# Reshaping a nanobody loop against a viral ASCH domain

The target is an ASCH domain-containing protein from Klosneuvirinae, a group of giant viruses. The binder is a nanobody, a single antibody domain that reaches its target mainly through three loops, CDR1 to CDR3. Residues are numbered sequentially along each chain shown.

Target sequence: MDKIVLSKEIQQPYLDWIKSGEKVYEGRLKTKIEEWGLKIGRRIKFYDKENPDSWVLIDVTSLPTFADFGTAYDVLGSELIPHKTKNEVIKLYNDLFHNSDEKINDTEPSQMIKDKGVIAFGMRVITMRPLLQ

Starting binder sequence: QVQLVESGGGLVQAGGSLRLSCVVSGSTISNQRVGWYRQAPGKQRELVAAITIGGSTVYVDSVKGRFTISKDNAKKTVYLQMNSLKPEDTADYFCNLLIRAYGPEEVWGQGTQVTVSS

A model of the two together, with the target as the first chain:
Amino acid sequence: MDKIVLSKEIQQPYLDWIKSGEKVYEGRLKTKIEEWGLKIGRRIKFYDKENPDSWVLIDVTSLPTFADFGTAYDVLGSELIPHKTKNEVIKLYNDLFHNSDEKINDTEPSQMIKDKGVIAFGMRVITMRPLLQ
Amino acid sequence: QVQLVESGGGLVQAGGSLRLSCVVSGSTISNQRVGWYRQAPGKQRELVAAITIGGSTVYVDSVKGRFTISKDNAKKTVYLQMNSLKPEDTADYFCNLLIRAYGPEEVWGQGTQVTVSS
């Protein structure tokens, strides 16, 4: 085991969707992934900040790049974000990633996303805290 | 082990056409996302086109109506038909299997160069 485990918070319901196998890819700005030093084979512990006993341990399996989250969703579909439409995905990520003075249009990516690009890294679940017995 | 070999690139005048091929060995492609990326000098690699697991096609706006992605599962080959080529299409072109969590790790071939002259 390469033994450096990154610990990152993630919100529900995304944590539970990773645990269930519905969510296979995690999308972030490319610059954030570079800041993490993320590479294939790295291990991440995702946890719920409000319930830290809920967590999943994953290995990174791929690091595909995309111009924006809408294009990533066109290719990856529900494995990027289950139970959401393309426009809901675009809005979700625009709300998270935009310049402070930017006027947001929910039909296209924010300027921050256009400038930085996206990595939607693939995940293999290694182990998790069981949901319930 | 999975290997990807791209071919069909070359020099072409603006308005011309090329057909790229990508032969996959060591895996099937029938239940995989497959795609074409390109990389121009000094730029990051960008998606061009993909076929989803459900069989639908995805194109970036700059190539819609001009490029067509297809595959032949029996020949394990992915194609990119490029029509109405423009100088801004000049790049190295790479095919890729966009790996699911249970598949092999991400693999890239060596690419094939496309140069579009004005």
């Amino acid at each position: 085991m390469d033994k450096i485990v990154l610990s990152k918070e993630i919100q529900q319901p995304y944590l539970d969707w990773i645990k269930s196998g519905e969510k296979v890819y995690e999308g972030r700005l490319k610059t954030k992934i570079e800041e993490w030093g993320l590479k294939i084979g790295r291990r991440i512990k995702f946890y719920d900040k409000e319930n830290p006993d809920s967590w999943v341990l994953i290995d990174v399996t791929s690091l595909p790049t995309f111009a924006d989250f809408g294009t990533a969703y066109d290719v990856l579909g529900s494995e990027l974000i289950p139970h959401k439409t393309k426009n809901e995905v675009i809005k979700l990520y625009n709300d998270l990633f935009h310049n402070s003075d930017e006027k947001i249009n929910d039909t296209e990516p924010s300027q921050m996303i256009k400038d930085k690009g996206v990595i939607a890294f693939g995940m293999r679940v290694i182990t998790m805290r069981p949901l319930l017995q | 082990q999975v290997q990807l070999v791209e071919s069909g690139g070359g020099l072409v005048q603006a308005g011309g056409s090329l057909r790229l091929s990508c032969v996959v060995s060591g895996s099937t492609i029938s239940n995989q996302r497959v795609g074409w990326y390109r990389q121009a000098p000094g730029k990051q690699r960008e998606l061009v086109a993909a076929i989803t697991i459900g069989g639908s096609t995805v194109y970036v706006d700059s190539v819609k109506g001009r490029f067509t992605i297809s595959k032949d599962n029996a020949k394990k080959t992915v194609y990119l038909q490029m029509n109405s080529l423009k100088p801004e299409d000049t790049a190295d072109y790479f095919c890729n299997l966009l790996i699911r969590a249970y598949g092999p790790e991400e693999v890239w071939g060596q690419g094939t160069q496309v140069t579009v002259s004005s």

Every structure and every effect on binding described here was computed, not measured.

The site on the target combines a helix carrying D74, V75 and L76, the nearby acidic residue E79, strand residues including Y25, T61, S62 and R124, and a loop running from L63 to F66. In the starting model, binder R33 (CDR1) lies against V75 and L76, hydrogen-bonds to their backbone and forms a salt bridge with E79, which R100 (CDR3) also pairs with. A50, T52 and V58 (CDR2) cover V75. Framework residues Y37, Q44, R45 and L47 reach T65, K30 and F66, while CDR3 residues E105 and E106 meet I40, S62 and L63.

Each candidate below was compared with the template, meaning the best design so far. Only a candidate that beat the template replaced it.

## R33N

The first candidate changed R33 in CDR1 to asparagine, and predicted affinity fell. The arginine had joined V75, L76 and E79 of the target in one cluster of contacts. No reliable placement emerged for N33, but asparagine is shorter and uncharged, so loss of the salt bridge with E79 is a likely reason. R33 stayed.

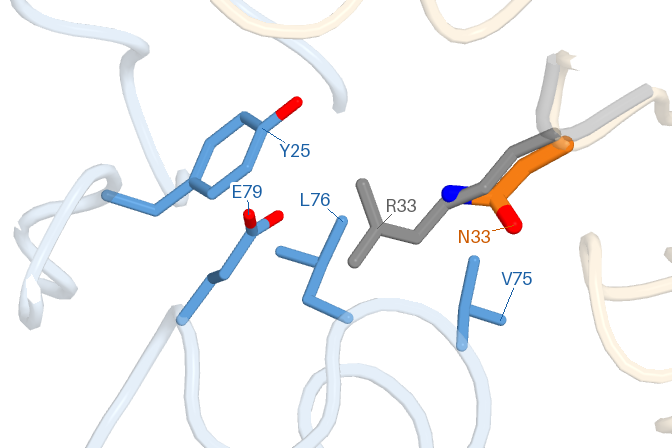
R33N in close-up, with the old side chain gray, the new one orange and target residues Y25, V75, L76 and E79 blue. The close-ups each come from a single predicted structure, whose polar contacts are dashed; only those that persist from model to model count as bonds in the text.

## G103E

Changing G103, in CDR3, to glutamate gave a poorer predicted binder. The glycine had no steady contact with the target, and the new side chain could not be placed with confidence. The contacts therefore don't explain the loss; a bulky, charged group where there had been no side chain may simply fit badly. The template was kept.

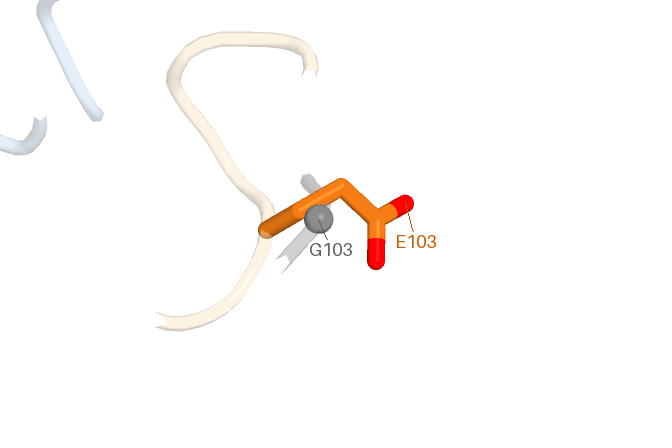
G103E in close-up, with no target residue near enough to be drawn.

## R33K, L98I and E105L

This candidate combined R33K in CDR1 with L98I and E105L in CDR3, and was computed to be strongly unfavorable. R33 held the V75, L76 and E79 cluster, L98 lightly touched Y25, P64 and V75, and E105 lay against I40. The variant's own contacts remained uncertain, and three changes made together leave no single one to blame. None was carried forward.

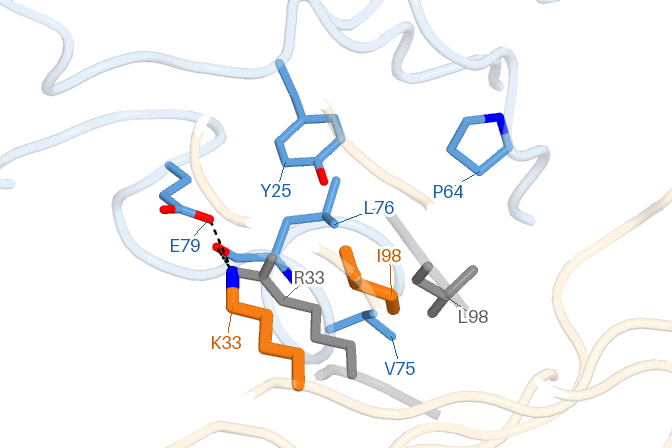
R33K and L98I in close-up, with target residues Y25, P64, V75, L76 and E79.

## R33P, A50V and I99T

With R33P, A50V and I99T together, predicted affinity dropped sharply. Proline cannot supply the positive charge that R33 offers E79, which probably contributed. A50 had packed against V75, and the backbone of I99 had hydrogen-bonded to Y25, but the model gave no dependable view of either replacement. Their shares can't be separated, and the template stood.

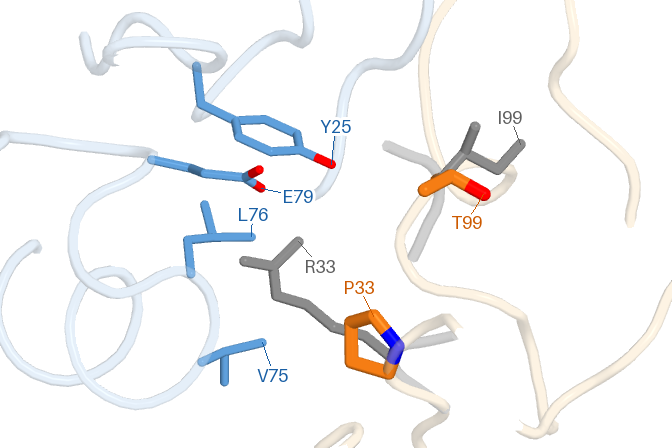
R33P and I99T laid onto the earlier design's pose, with target residues Y25, V75, L76 and E79.

## T52L, G54K and G103T

Two CDR2 changes, T52L and G54K, joined G103T in CDR3, and the set was predicted to be harmful. Only T52 had a steady contact beforehand, against V75; G54 and G103 had none. Since the new arrangement was not resolved, the contacts can't say which change did the damage. All three were dropped.

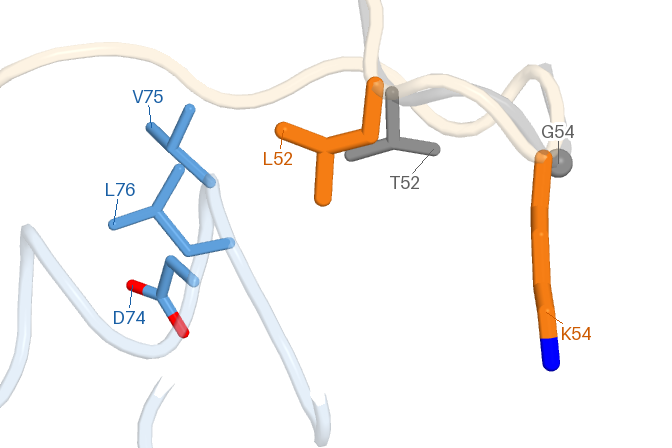
T52L and G54K laid onto the earlier design's pose, with target residues D74, V75 and L76.

## L98S

Changing L98 to serine alone produced a large predicted loss of affinity. Leucine's contacts with Y25, P64 and V75 were light, yet this single change shows that the position matters. Serine is smaller and polar, so it probably suits this largely hydrophobic patch poorly, although its own contacts could not be read. L98 stayed.

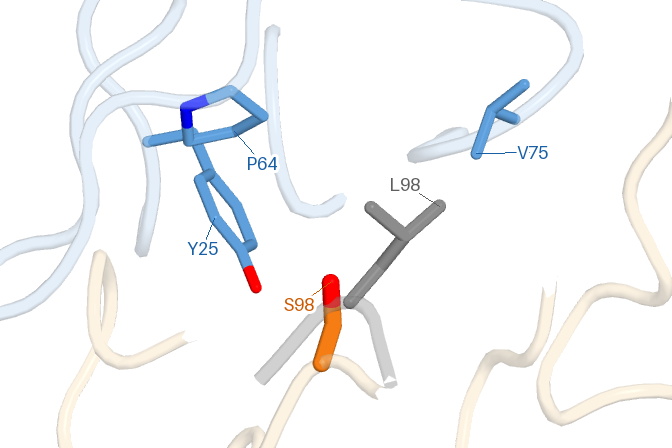
L98S laid onto the earlier design's pose, with target residues Y25, P64 and V75.

## A50L

A50L, also made alone, was a far poorer predicted binder. A50 is a small CDR2 residue sitting against V75 of the target helix. Leucine is equally hydrophobic in character but much larger, so crowding is the likelier problem, though the variant's pose was too uncertain to show it. The alanine was retained.

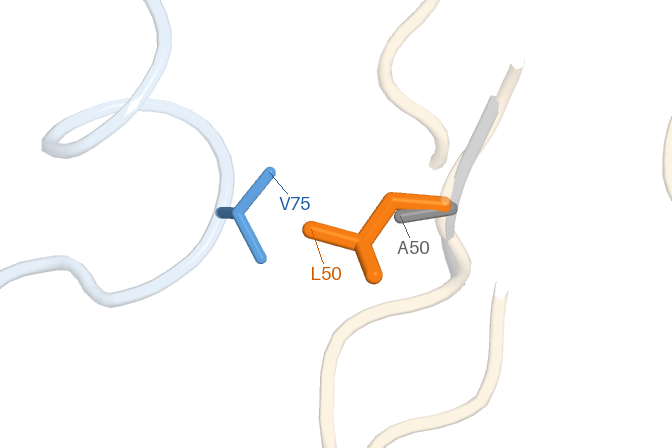
A50L laid onto the earlier design's pose, with target residue V75.

## L98I, Y102H and P104G

Three CDR3 changes, L98I, Y102H and P104G, made a better predicted binder. I98 kept only a slight contact with Y25, and H102 came lightly against R124. The backbone of G104 gained a hydrogen bond to S62, the backbone of G103 gained one to T61, and E106 now packed on P64; the I99 bond to Y25 was lost. The smaller glycine may have let the loop sit closer to the strand, but the gain belongs to the set. All three changes entered the template.

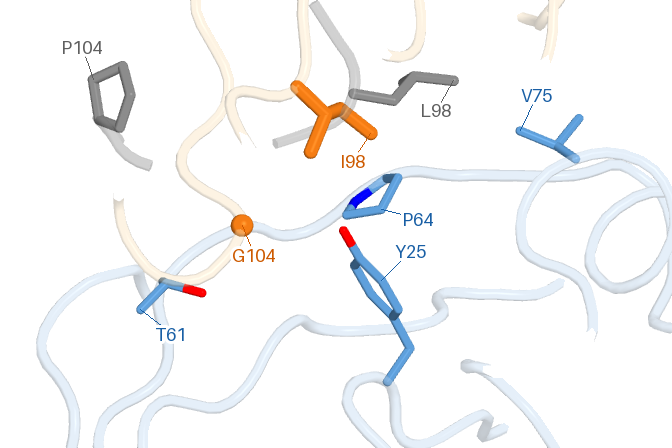
L98I and P104G in close-up, with target residues Y25, T61, P64 and V75.

## T52G, I98M and G103S

On the new template, T52G, I98M and G103S together were computed to be highly unfavorable. T52 had covered V75, I98 had brushed Y25, and the backbone of G103 had bonded to T61. Glycine removes the side chain that met V75, a plausible part of the loss, but the variant's contacts were unclear and the blame is shared. The template was unchanged.

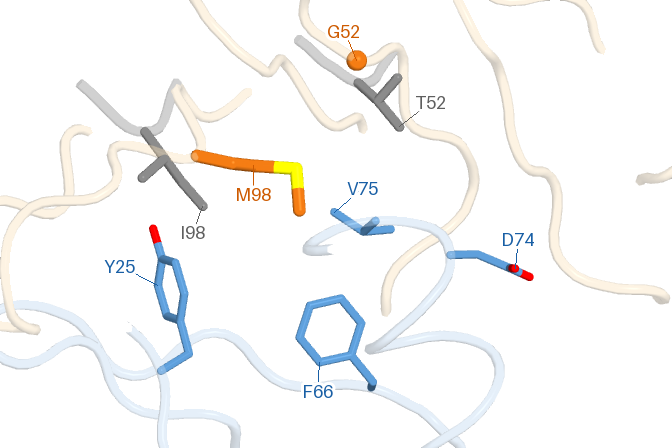
I98M and T52G laid onto the earlier design's pose, with target residues Y25, F66, D74 and V75.

## T52M, G103V and G104S

T52M in CDR2, combined with G103V and G104S in CDR3, brought another large fall in predicted affinity. Both glycines had used their backbone to hydrogen-bond the target, G103 to T61 and G104 to S62. Added side chains may have disturbed that close approach, but no trustworthy pose confirmed it, and T52M is not cleared. None of the three was kept.

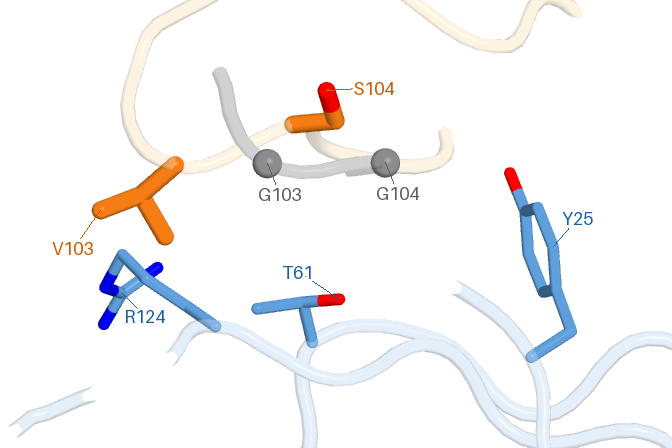
G104S and G103V laid onto the earlier design's pose, with target residues Y25, T61 and R124.

## G103W

G103W, tried alone, lowered predicted affinity, and here the contacts were legible. W103 only grazed R124. The backbone bonds from G103 to T61 and from G104 to S62 disappeared, and E106 lost its contacts with S62 and L63 while moving onto I40. The bulk of tryptophan probably pushed the loop out of register. G103 stayed.

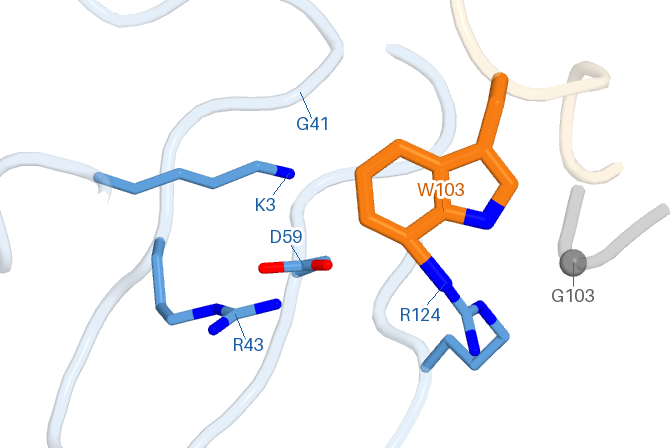
G103W in close-up, with the old binder laid onto the new pose and target residues K3, G41, R43, D59 and R124.

## I98L

Changing I98 back to leucine was predicted to be helpful. Where isoleucine had only brushed Y25, L98 packed on P64. G103 added a backbone-to-backbone hydrogen bond with M123, and E106 shifted from P64 to I40. Leucine's differently branched side chain seems to fill this hydrophobic spot better. The change joined the template, leaving H102 and G104 in place and showing that isoleucine was not needed for the earlier gain.

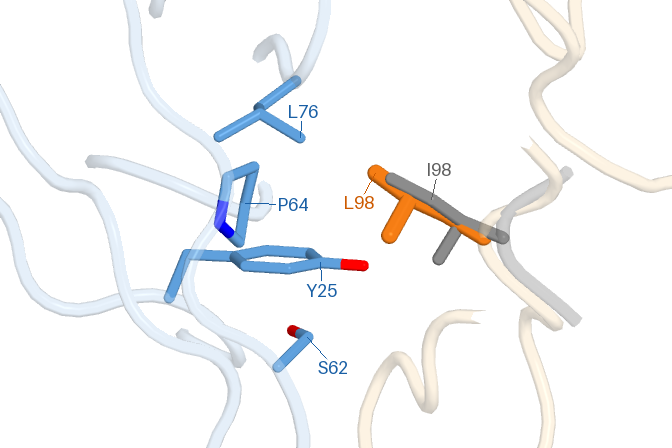
I98L in close-up, with target residues Y25, S62, P64 and L76.

## G103L

G103L alone was computed to be severely harmful. In the template, the backbone of G103 bonded to T61 and to the backbone of M123. The leucine variant had no dependable pose, but a large side chain at this tight contact would plausibly interfere, as tryptophan's appeared to. Glycine was retained.

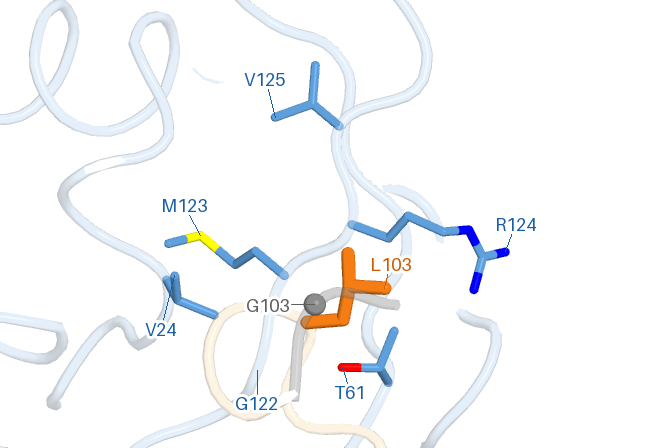
G103L laid onto the earlier design's pose, with target residues V24, T61, G122, M123, R124 and V125.

## Q32N, A101T and H102E

Q32N in CDR1, with A101T and H102E in CDR3, made a much poorer predicted binder. Q32 and A101 had no steady contact, and H102 touched T61 and R124 only lightly. Glutamate's negative charge should not in itself repel R124, so charge offers no easy explanation, and the pose was unresolved. The template remained as it was.

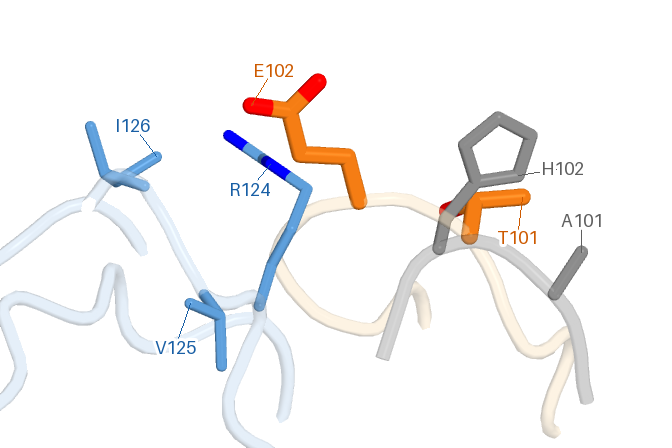
H102E and A101T laid onto the earlier design's pose, with target residues R124, V125 and I126.

## V58I, L98I and G103Y

V58I in CDR2, with L98I and G103Y in CDR3, sent predicted affinity down steeply. V58 had packed on D74 and V75, L98 on P64, and G103 had bonded through its backbone to T61 and M123. Tyrosine put another bulky side chain at the glycine position, a probable contributor, but the unclear pose can't divide the loss. All three were rejected.

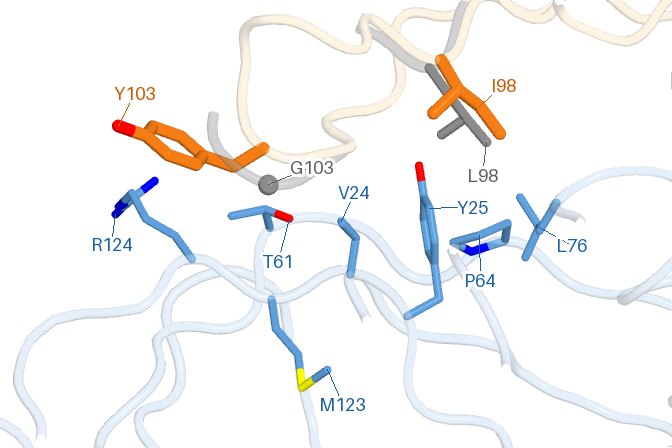
G103Y and L98I in close-up, with target residues V24, Y25, T61, P64, L76, M123 and R124.

## Q32N

Q32N by itself increased predicted affinity. Neither the glutamine nor the shorter asparagine made a steady contact with the target, so the interface does not explain the gain. It does show that the earlier trio's loss came from A101T, H102E or the combination, not from Q32N alone. N32 entered the template.

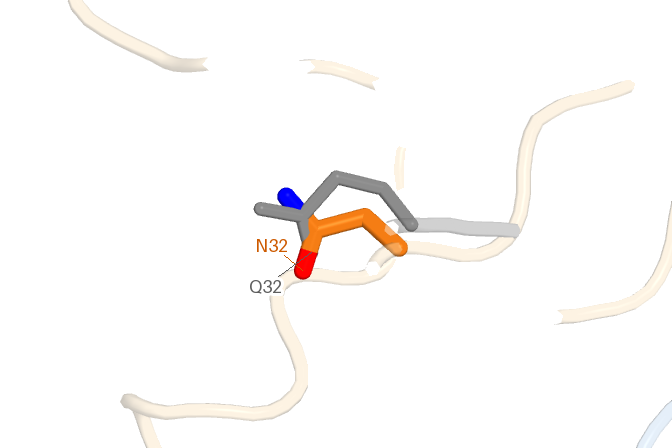
Q32N in close-up, with no target residue near enough to be drawn.

## R33K, H102N and E105H

R33K, H102N and E105H together were predicted to be very harmful. K33 kept its packing on V75 and L76 and its salt bridge with E79, but lost the hydrogen bonds to the helix backbone. N102 lost the backbone bond that H102 made to R124. H105 gave up the salt bridge E105 formed with R124, as expected when a negative charge is removed. L98 gained packing on P64, which did not compensate. The template held.

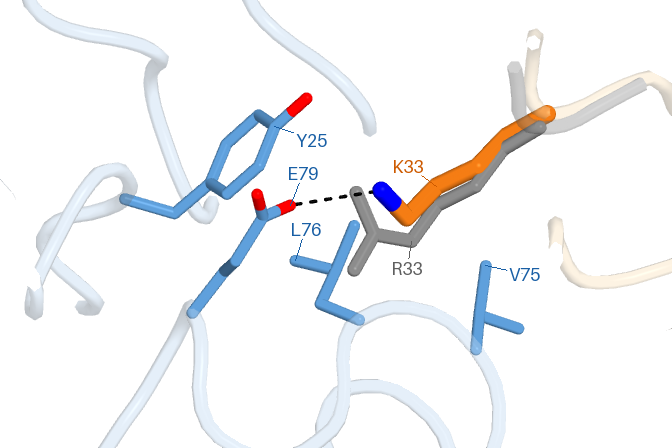
R33K in close-up, with target residues Y25, V75, L76 and E79.

## V58M, E105L and E106A

V58M, E105L and E106A together caused a large predicted loss. V58 had covered D74 and V75, E105 had paired with R124, and E106 had packed on I40 and S62 while bonding to T61 and L63. Leucine and alanine both remove negative charge, and E105L cannot keep the salt bridge. No reliable pose showed what remained, and the individual costs are unknown. None was adopted.

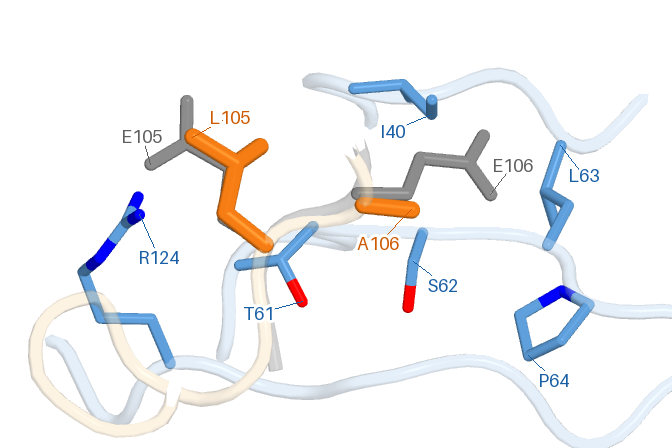
E106A and E105L laid onto the earlier design's pose, with target residues I40, T61, S62, L63, P64 and R124.

## The best design

The overall best was the template carrying Q32N, Y102H and P104G, with leucine at position 98 as in the start. Its predicted affinity is far higher than the starting design's, and its modelled interface is confident.

Final binder sequence: QVQLVESGGGLVQAGGSLRLSCVVSGSTISNNRVGWYRQAPGKQRELVAAITIGGSTVYVDSVKGRFTISKDNAKKTVYLQMNSLKPEDTADYFCNLLIRAHGGEEVWGQGTQVTVSS

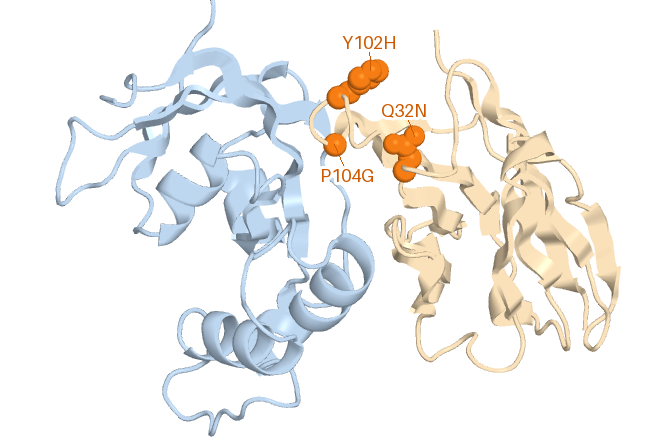
The whole final complex, with the target pale blue, the binder pale orange and the side chains that differ from the start as orange spheres.

## What this target wants from a binder

The predictions favor arginine at position 33, where it can meet V75, L76 and E79 together. Asparagine alone was worse; lysine and proline also failed, but only in company. R100 also pairs with E79, though it was never varied.

Against V75, they favor a small residue at position 50: leucine alone was strongly unfavorable. T52 and V58 are best kept, with less certainty, because their replacements were always tested in groups.

At position 98, leucine suits the hydrophobic surface near Y25 and P64. Serine was much worse, and leucine beat isoleucine in a direct comparison.

Position 103 should stay glycine. Glutamate, tryptophan and leucine each lowered predicted affinity alone, and every group containing another replacement lost too. G104 and H102 arrived in a favorable set, so their separate worth is unknown, but both make backbone bonds in the final model.

Acidic residues at 105 and 106 fit the contacts with R124, S62 and L63, although their replacements were tested only in combination. N32 is favored without a visible reason. Above all, avoid bulk at positions 50 and 103, and avoid giving up the positive charge at 33.